Client: The target is an LpdD-like chaperone-like domain-containing protein from Eubacteriales, possibly just one domain of it, and the binder is a nanobody.

Target sequence: MINHTELTAGKGRFKVTLFLQETGGHGLCCFLTGGERPHVGGTVLASLSERVNDGGMTCNLWNIPLPGHKDSYLAEKLAKTLCLATNQPVAITAGLHVDNASEEDIQLLVSNGCDTVAQYLQLIGKEG

Starting nanobody: QVQLQESGGGLVQAGGSLRLSCATSTHLSNLKGMAWFRQAPGKEREFVAVLQLRIRDTDYANSVKNRFTISRDNAKNTVYLQMNSLKPEDTAVYYCAASRKYSLFYTPERFDNWGQGTQVTVSS

A model of the two together, with the target as the first chain:
């Protein structure tokens, strides 16, 4: 079954939504958006790789930031999380924005973005 | 209020290992971030390692990367810091910290609750 999933965290102008499309085990395509103006702030691709020295798993990451590199850094961490948890390549585009954001406002958006991925991991039985 | 209690500190020779433990008064599922910080005499408290629990994210200060490992035991509501290849520069009081929010930047202000600290002394 190929599903699309929509998960939210936070309230009001700090609400964040993860739009996630499954491909039946061949990848996840995600849009993480939130705040007052949805946009494309950066895109990350994560793919599985095997460490040469011990055969453990890690991810190769390709990060393409636009203005507001914080979106792409968050996307990078979350793409790696999903890639390792699901053993699939993951693409995430992120765009989180609140006008006149304080440092605390930015951190709230970040935390809410992380919460959407935590909810997805719970749904698929991989949260912990 | 969440209570955190560190243990496992002590005196160790350079090149040695220690494992620090941080027991929490709540189930780890009630927390989002658990971190270790350290403070050497005359210096500010600095980030060492973080485990962002439910999203399985870990991060390390560059000075400890590949030598220290943060981990957890959910049944014991405990987070650990395995410290290998210890150096005299690692001498500090080590603090456990917890947060109910995820973060990208690991400054002390991002953490809601703190333990009392445990001394680690690395002799040459």
């Amino acid at each position: 079954m190929i599903n699309h999933t929509e998960l939210t965290a936070g309230k009001g102008r700090f609400k964040v939504t993860l739009f996630l499309q499954e491909t039946g085990g061949h990848g996840l395509c995600c849009f993480l958006t939130g705040g007052e103006r949805p946009h494309v702030g950066g895109t990350v691709l994560a793919s599985l790789s095997e460490r040469v020295n011990d055969g453990g798993m890690t991810c190769n990451l390709w990060n393409i930031p636009l203005p507001g590199h914080k979106d792409s850094y968050l996307a990078e961490k979350l793409a790696k999380t999903l890639c390792l948890a699901t053993n699939q390549p993951v693409a995430i585009t992120a765009g989180l924005h609140v006008d006149n954001a304080s440092e605390e406002d930015i951190q709230l958006l970040v935390s809410n973005g992380c919460d959407t991925v935590a909810q997805y991991l719970q749904l698929i039985g991989k949260e912990g | 209020q969440v209570q955190l209690q560190e243990s496992g500190g002590g005196l160790v020779q350079a090149g040695g290992s220690l494992r620090l433990s941080c027991a929490t008064s709540t189930h780890l599922s009630n927390l989002k971030g658990m971190a270790w910080f350290r403070q050497a005499p005359g210096k500010e408290r600095e980030f060492v390692a973080v485990l962002q629990l439910r999203i399985r994210d870990t991060d390390y200060a560059n000075s400890v990367k590949n030598r220290f490992t943060i981990s957890r035991d959910n049944a014991k509501n405990t987070v650990y810091l395995q410290m290998n290849s210890l150096k005299p520069e690692d001498t500090a009081v080590y603090y456990c910290a917890a947060s109910r929010k995820y973060s990208l930047f690991y400054t002390p202000e991002r953490f809601d609750n703190w333990g009392q600290g445990t001394q680690v002394t690395v002799s040459s």

Where is the site?

Consultant: Mainly on two helices, around target residues 73 to 85 and 107 to 121, plus the C-terminal tail. Numbering runs sequentially along each chain, not by an antibody scheme. All structures and binding changes here are computed, and none is confirmed by measurement.

Client: Are the CDR2 substitutions R54S, I55F and R56P together bad news for binding?

Consultant: Yes, very bad news, by prediction. Originally, binder Arg54 forms a salt bridge with target Glu127 and a hydrogen bond to Gln122, Ile55 rests on Cys114 and Ala118, and Arg56 hydrogen-bonds to the backbone of Lys126. This design has no reliable pose, and no single substitution can be blamed.

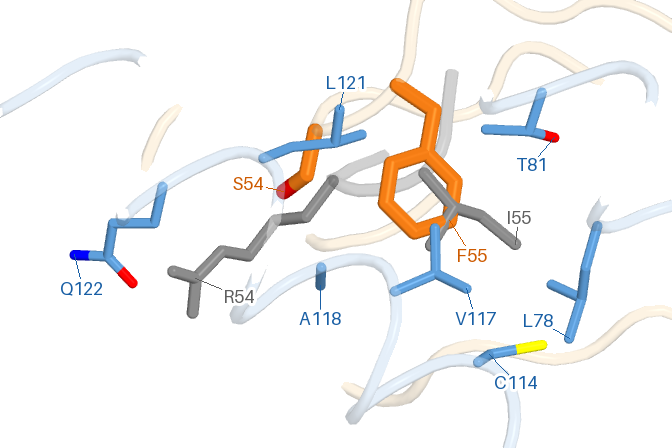
I55F and R54S near target Cys114, Ala118 and Gln122, with old side chains gray, new ones orange and target residues blue. Dashes in these pictures mark polar contacts in a single prediction; a bond that most other predictions lack is treated as absent in the text.

Client: With R56P alone, does the binder become less sticky?

Consultant: Yes, much less sticky in the model, with no dependable pose. Proline cannot offer arginine's hydrogen bond to target Lys126, and it restricts the backbone, which may not suit CDR2 as it stands.

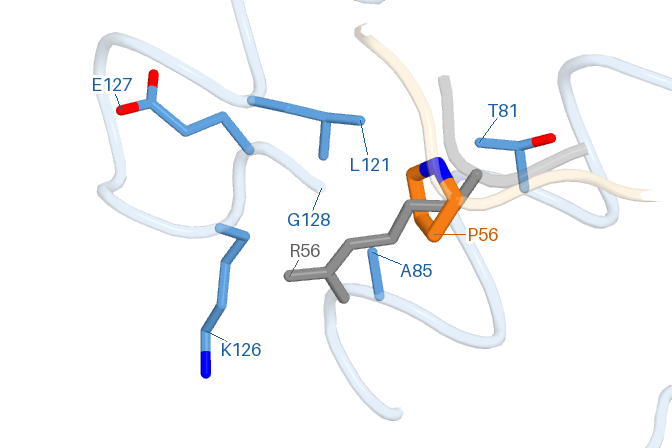
R56P near target Lys126, Glu127 and Gly128.

Client: Is D57E in CDR2, with F105H and R110N in CDR3, a downgrade from the running best?

Consultant: Yes, a large predicted downgrade. Binder Glu57 keeps the salt bridge to target Lys77, and His105 grazes Gln107 as phenylalanine does. Asn110, however, loses arginine's salt bridges to Glu103 and Glu104. That is the most visible loss, though the substitutions are not separated.

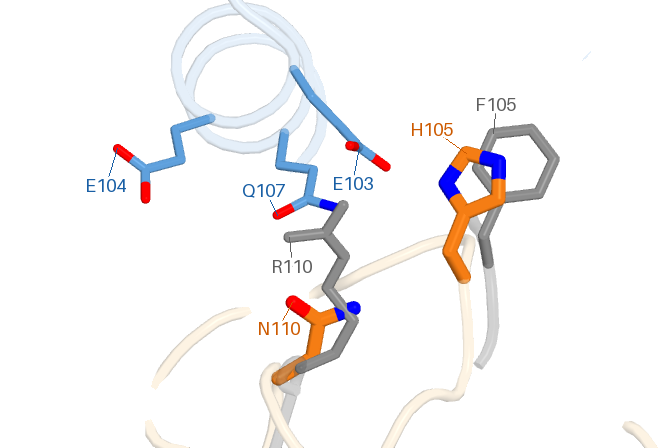
R110N and F105H near target Glu103, Glu104 and Gln107.

Client: Claim: the R54Y design binds better than the running best. Agree or disagree?

Consultant: Disagree; it is predicted to bind far worse. Tyr54 lies against target Glu127 and makes a backbone hydrogen bond with Gly128, giving up arginine's contacts with Ala118 and Gln122 and its salt bridge. A rigid, bulky ring may fit poorly between helix and tail.

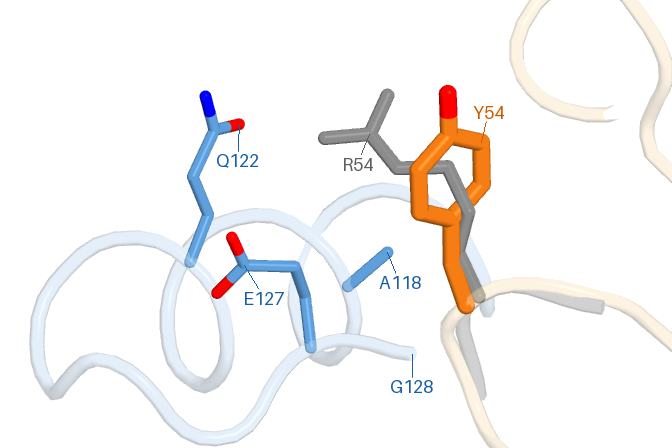
R54Y near target Ala118, Gln122, Glu127 and Gly128.

Client: Explain what K32N, in CDR1, does to binding.

Consultant: It severely impairs predicted binding. Binder Lys32 forms a salt bridge with target Asp115, which the shorter, neutral asparagine cannot reproduce. No convincing pose emerges.

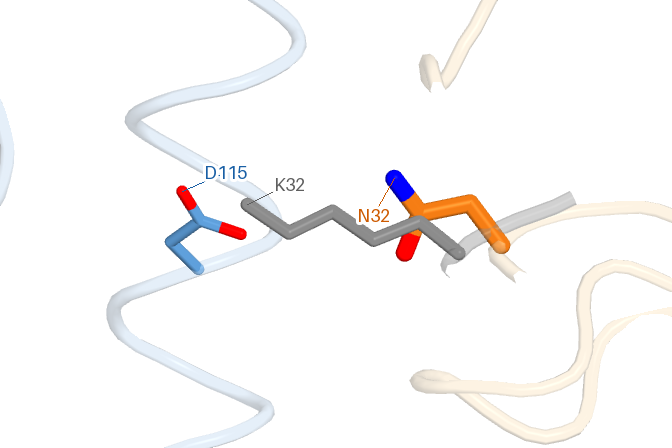
K32N near target Asp115.

Client: My colleague thinks I55N, with K101L and L104Y in CDR3, binds more poorly than the running best. Is that true?

Consultant: Yes, the predictions say far more poorly, and the pose is uncertain. Binder Lys101 only brushes target Ser111, but Ile55 sits on a nonpolar patch and Leu104 nestles among Tyr73, Leu74, Lys77 and Val110. Polar asparagine or oversized tyrosine could each be responsible.

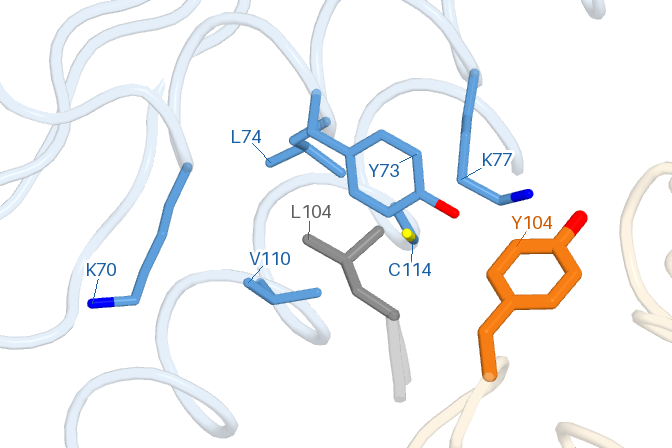
L104Y, overlaid on the earlier pose, near target Tyr73, Leu74, Lys77 and Val110.

Client: Is K32Y bad news for binding?

Consultant: Yes, a steep drop is predicted, again without a trustworthy pose. Tyrosine is larger than asparagine but likewise uncharged, suggesting that the positive charge facing target Asp115 is what matters.

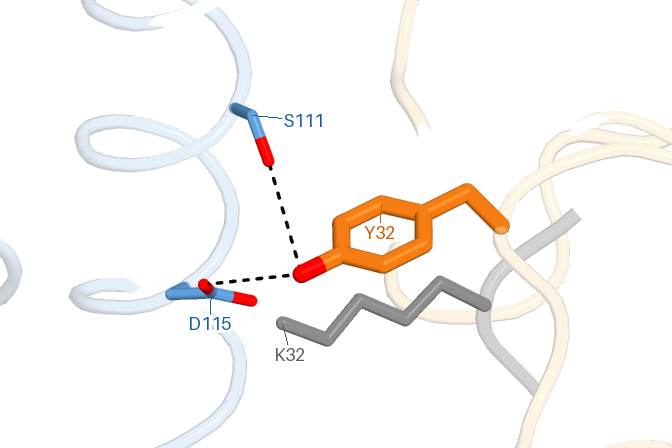
K32Y near target Ser111 and Asp115.

Client: Does L104T make the binder less sticky?

Consultant: Yes, less sticky as modelled. Thr104 still touches target Tyr73 and Lys77 and gains hydrogen bonding to Gln107, but loses Leu74 and Val110. Binder Arg110 also stops packing against Glu103. The new polar bonds apparently do not repay the lost hydrophobic contact.

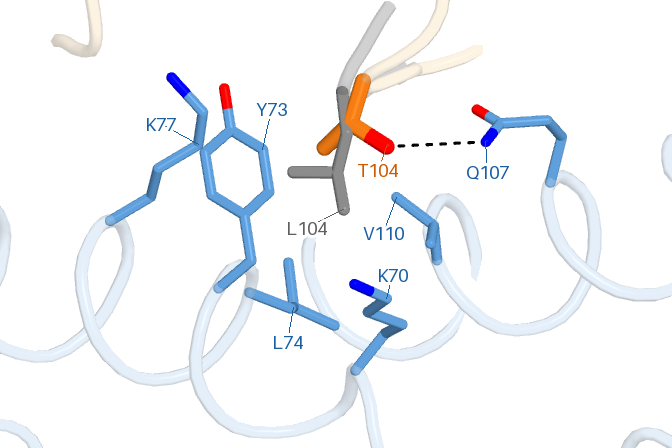
L104T near target Tyr73, Leu74, Lys77, Gln107 and Val110.

Client: Should Y102M, in CDR3, count as a downgrade?

Consultant: Yes, a major computed downgrade. Binder Tyr102 lies across target Ser111, Cys114 and Asp115, with its backbone hydrogen-bonded to Ser111. Methionine yields no credible pose, perhaps because a flexible chain cannot replace that flat ring.

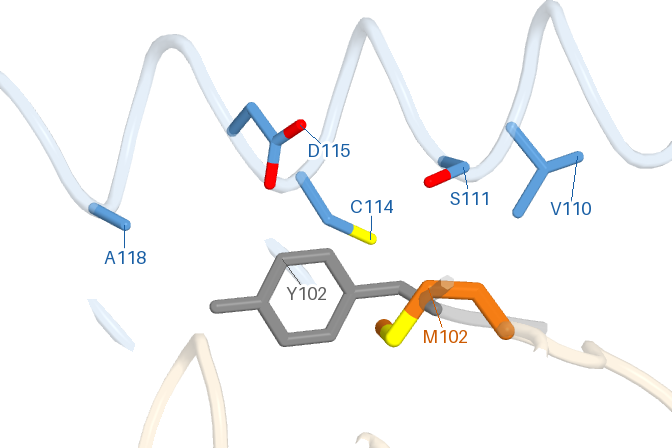
Y102M near target Ser111, Cys114 and Asp115.

Client: Claim: I55P improves on the running best. Agree or disagree?

Consultant: Disagree; expected binding is far worse, and the pose is unresolved. Besides covering target Cys114 and Ala118, Ile55 makes a backbone hydrogen bond to Thr81. Proline has less reach and may distort that backbone.

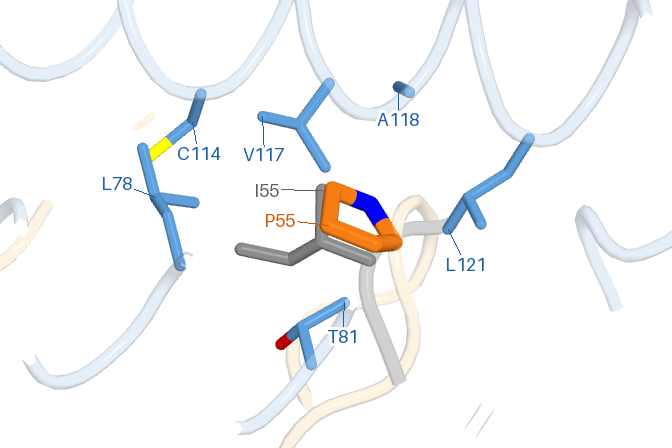
I55P, overlaid on the earlier pose, near target Thr81, Cys114 and Ala118.

Client: What does R54G do to binding?

Consultant: It enhances predicted binding, and this design becomes the running best. Gly54 gives up the bonds to target Gln122 and Glu127 and only skims Ala118, Leu121 and Gly128. Elsewhere, binder Asp57 gains packing against Lys77, while Arg110 loses its packing on Glu103. Extra room or backbone freedom may let CDR2 settle better. So the tyrosine result probably reflects bulk more than a lost salt bridge.

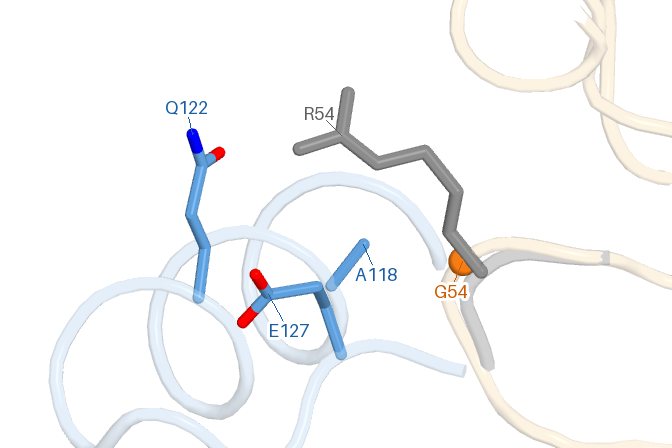
R54G near target Ala118, Gln122 and Glu127.

Client: Is my colleague right that G54L and D59Y in CDR2, with Y106V in CDR3, bind more poorly than this running best?

Consultant: Yes, far more poorly by prediction, with no settled pose. Leucine restores bulk at 54, while the other substitutions remove binder Asp59's salt bridge and Tyr106's hydrogen bond, both to target Lys77. Any of these could contribute.

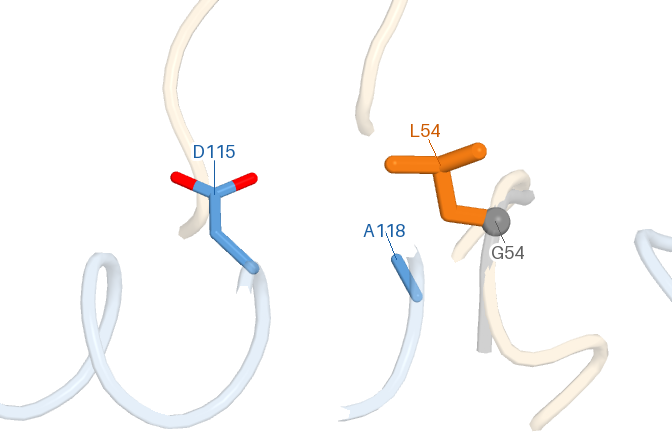
G54L, overlaid on the earlier pose, near target Asp115 and Ala118.

Client: With Gly54 in place, is R56P bad news?

Consultant: Yes, predicted binding falls. Pro56 touches target Leu121 and Gly128, but abandons Ala85 and Lys126. Binder Ile55 trades its backbone hydrogen bond to Thr81 for packing, and Asp59 loses its salt bridge to Lys77. Proline seems to shift the surrounding loop.

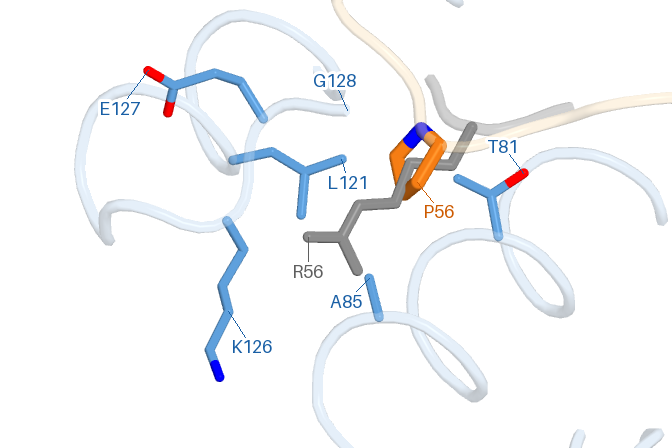
R56P near target Ala85, Leu121, Lys126 and Gly128.

Client: Does R56P with F105R and R110Y make the binder less sticky?

Consultant: Yes, far less sticky in the model. Pro56 meets target Thr81 and Gly128, while binder Ile55 again loses its backbone hydrogen bond and Asp57 its packing on Lys77. Arg105 gains a salt bridge to Glu103, but Tyr110 makes no lasting contact where arginine rests on Gln107. That may add to proline's cost.

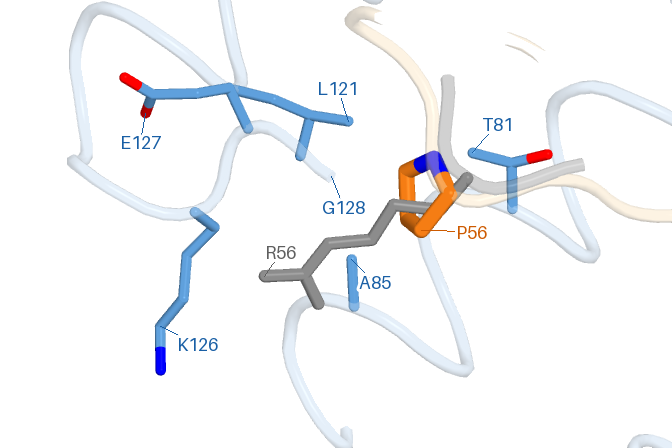
R56P near target Thr81, Lys126 and Gly128.

Client: Is F105R alone a downgrade?

Consultant: No, it is essentially a lateral move by prediction, and is not carried forward. Binder Phe105 leans on target Tyr73, whereas arginine lies against Glu103 and Gln107, forming a salt bridge with the former. The exchange appears to break even.

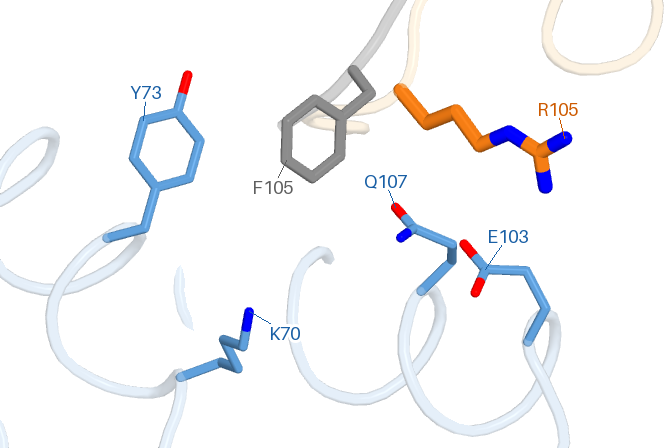
F105R near target Tyr73, Glu103 and Gln107.

Client: Claim: Q52Y, I55L and R56P together, all in CDR2, beat the running best. Agree or disagree?

Consultant: Agree; this design is predicted to bind better and becomes the running best. Tyr52 packs against target Lys77, which glutamine hardly reaches. Leu55 keeps Val117 and Ala118 but loses Cys114 and the backbone bond to Thr81. Pro56 leaves the tail for Thr81 and Leu121. Binder Asp57 gains a hydrogen bond and packing with Thr81, though its packing on Lys77 goes, as do Asp59's salt bridge and Phe105's contact with Tyr73.

Since proline alone is unfavorable, its new neighbors probably help the loop seat differently against the helices. No single substitution can take the credit.

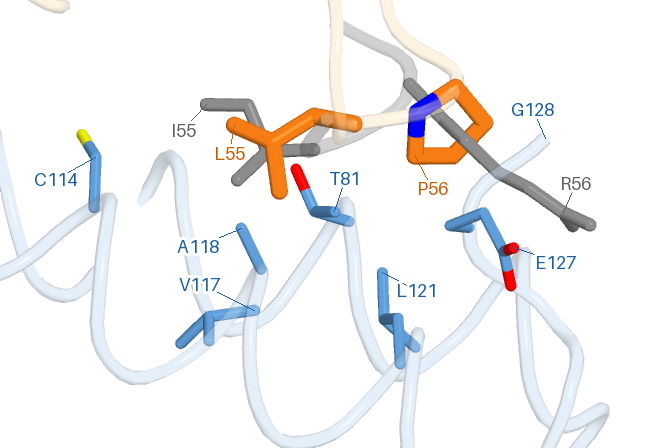
I55L and R56P near target Thr81, Val117, Ala118 and Leu121.

Client: Explain what Y52F, D57S and Y102W together do to binding.

Consultant: They greatly impair modelled binding and leave the pose in doubt. Phe52 drops a hydroxyl near target Lys77, Ser57 cannot form aspartate's salt bridge to that lysine, and Trp102 enlarges a ring already lying against Ser111, Cys114, Asp115 and Ala118. Their separate effects are unknown.

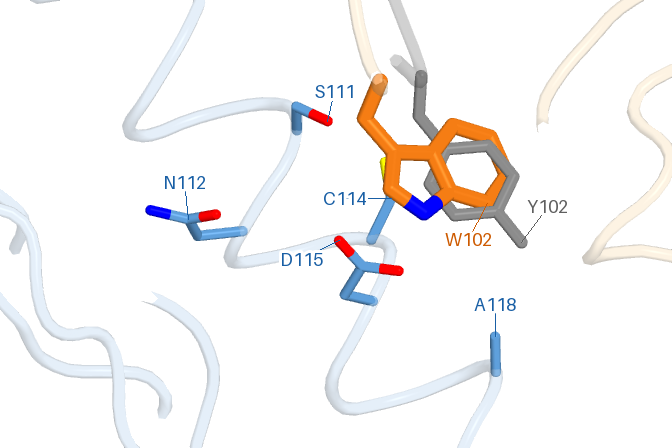
Y102W, overlaid on the earlier pose, near target Ser111, Cys114, Asp115 and Ala118.

Client: Is my colleague right that Y102L binds more poorly than the running best?

Consultant: Yes, far more poorly by prediction, with no clear pose. Like methionine, leucine is hydrophobic but lacks tyrosine's ring and hydroxyl, so greasiness alone seems insufficient on the helix around target Cys114.

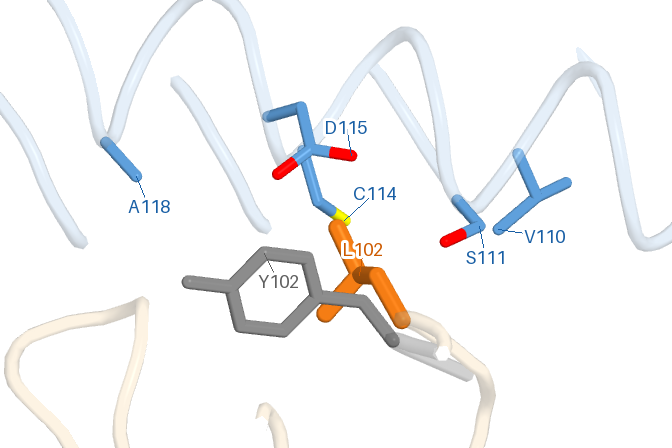
Y102L, overlaid on the earlier pose, near target Ser111, Cys114, Asp115 and Ala118.

Client: Which design is best overall?

Consultant: The one carrying Q52Y, R54G, I55L and R56P. It is predicted to bind far better than the start, with a confidently modelled interface.

Final sequence: QVQLQESGGGLVQAGGSLRLSCATSTHLSNLKGMAWFRQAPGKEREFVAVLYLGLPDTDYANSVKNRFTISRDNAKNTVYLQMNSLKPEDTAVYYCAASRKYSLFYTPERFDNWGQGTQVTVSS

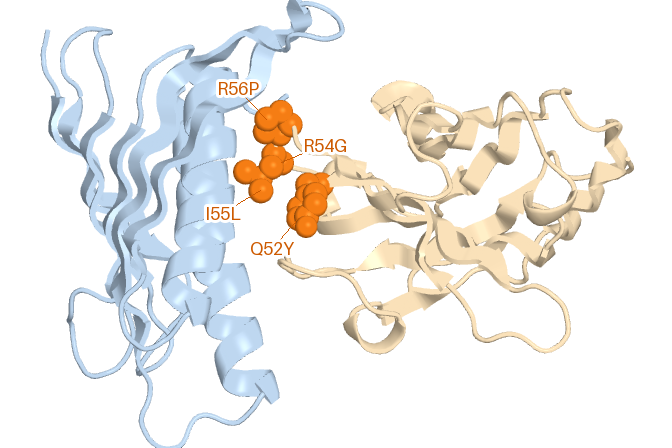
The whole final complex, with the target pale blue, the binder pale orange and side chains that differ from the start as orange spheres.

Client: What does this target want from a binder?

Consultant: The predictions favor a positive charge at binder position 32 facing target Asp115, tyrosine at 102 across the helix from Ser111 to Ala118, and leucine at 104 among Tyr73, Leu74, Lys77 and Val110. Binder Ser103 and Arg110 support these through target Gln107.

In CDR2 they favor glycine at 54, an aliphatic side chain at 55 against target Val117 and Ala118, and the retained Asp57 engaging Lys77 and Thr81. Pro56 is favored only alongside Tyr52 and Leu55, while position 105 tolerates phenylalanine or arginine.

They argue against neutral residues at 32, a bulky ring at 54, proline at 55, aliphatic replacements at 102, and trading the hydrophobic fit at 104 for hydrogen bonds.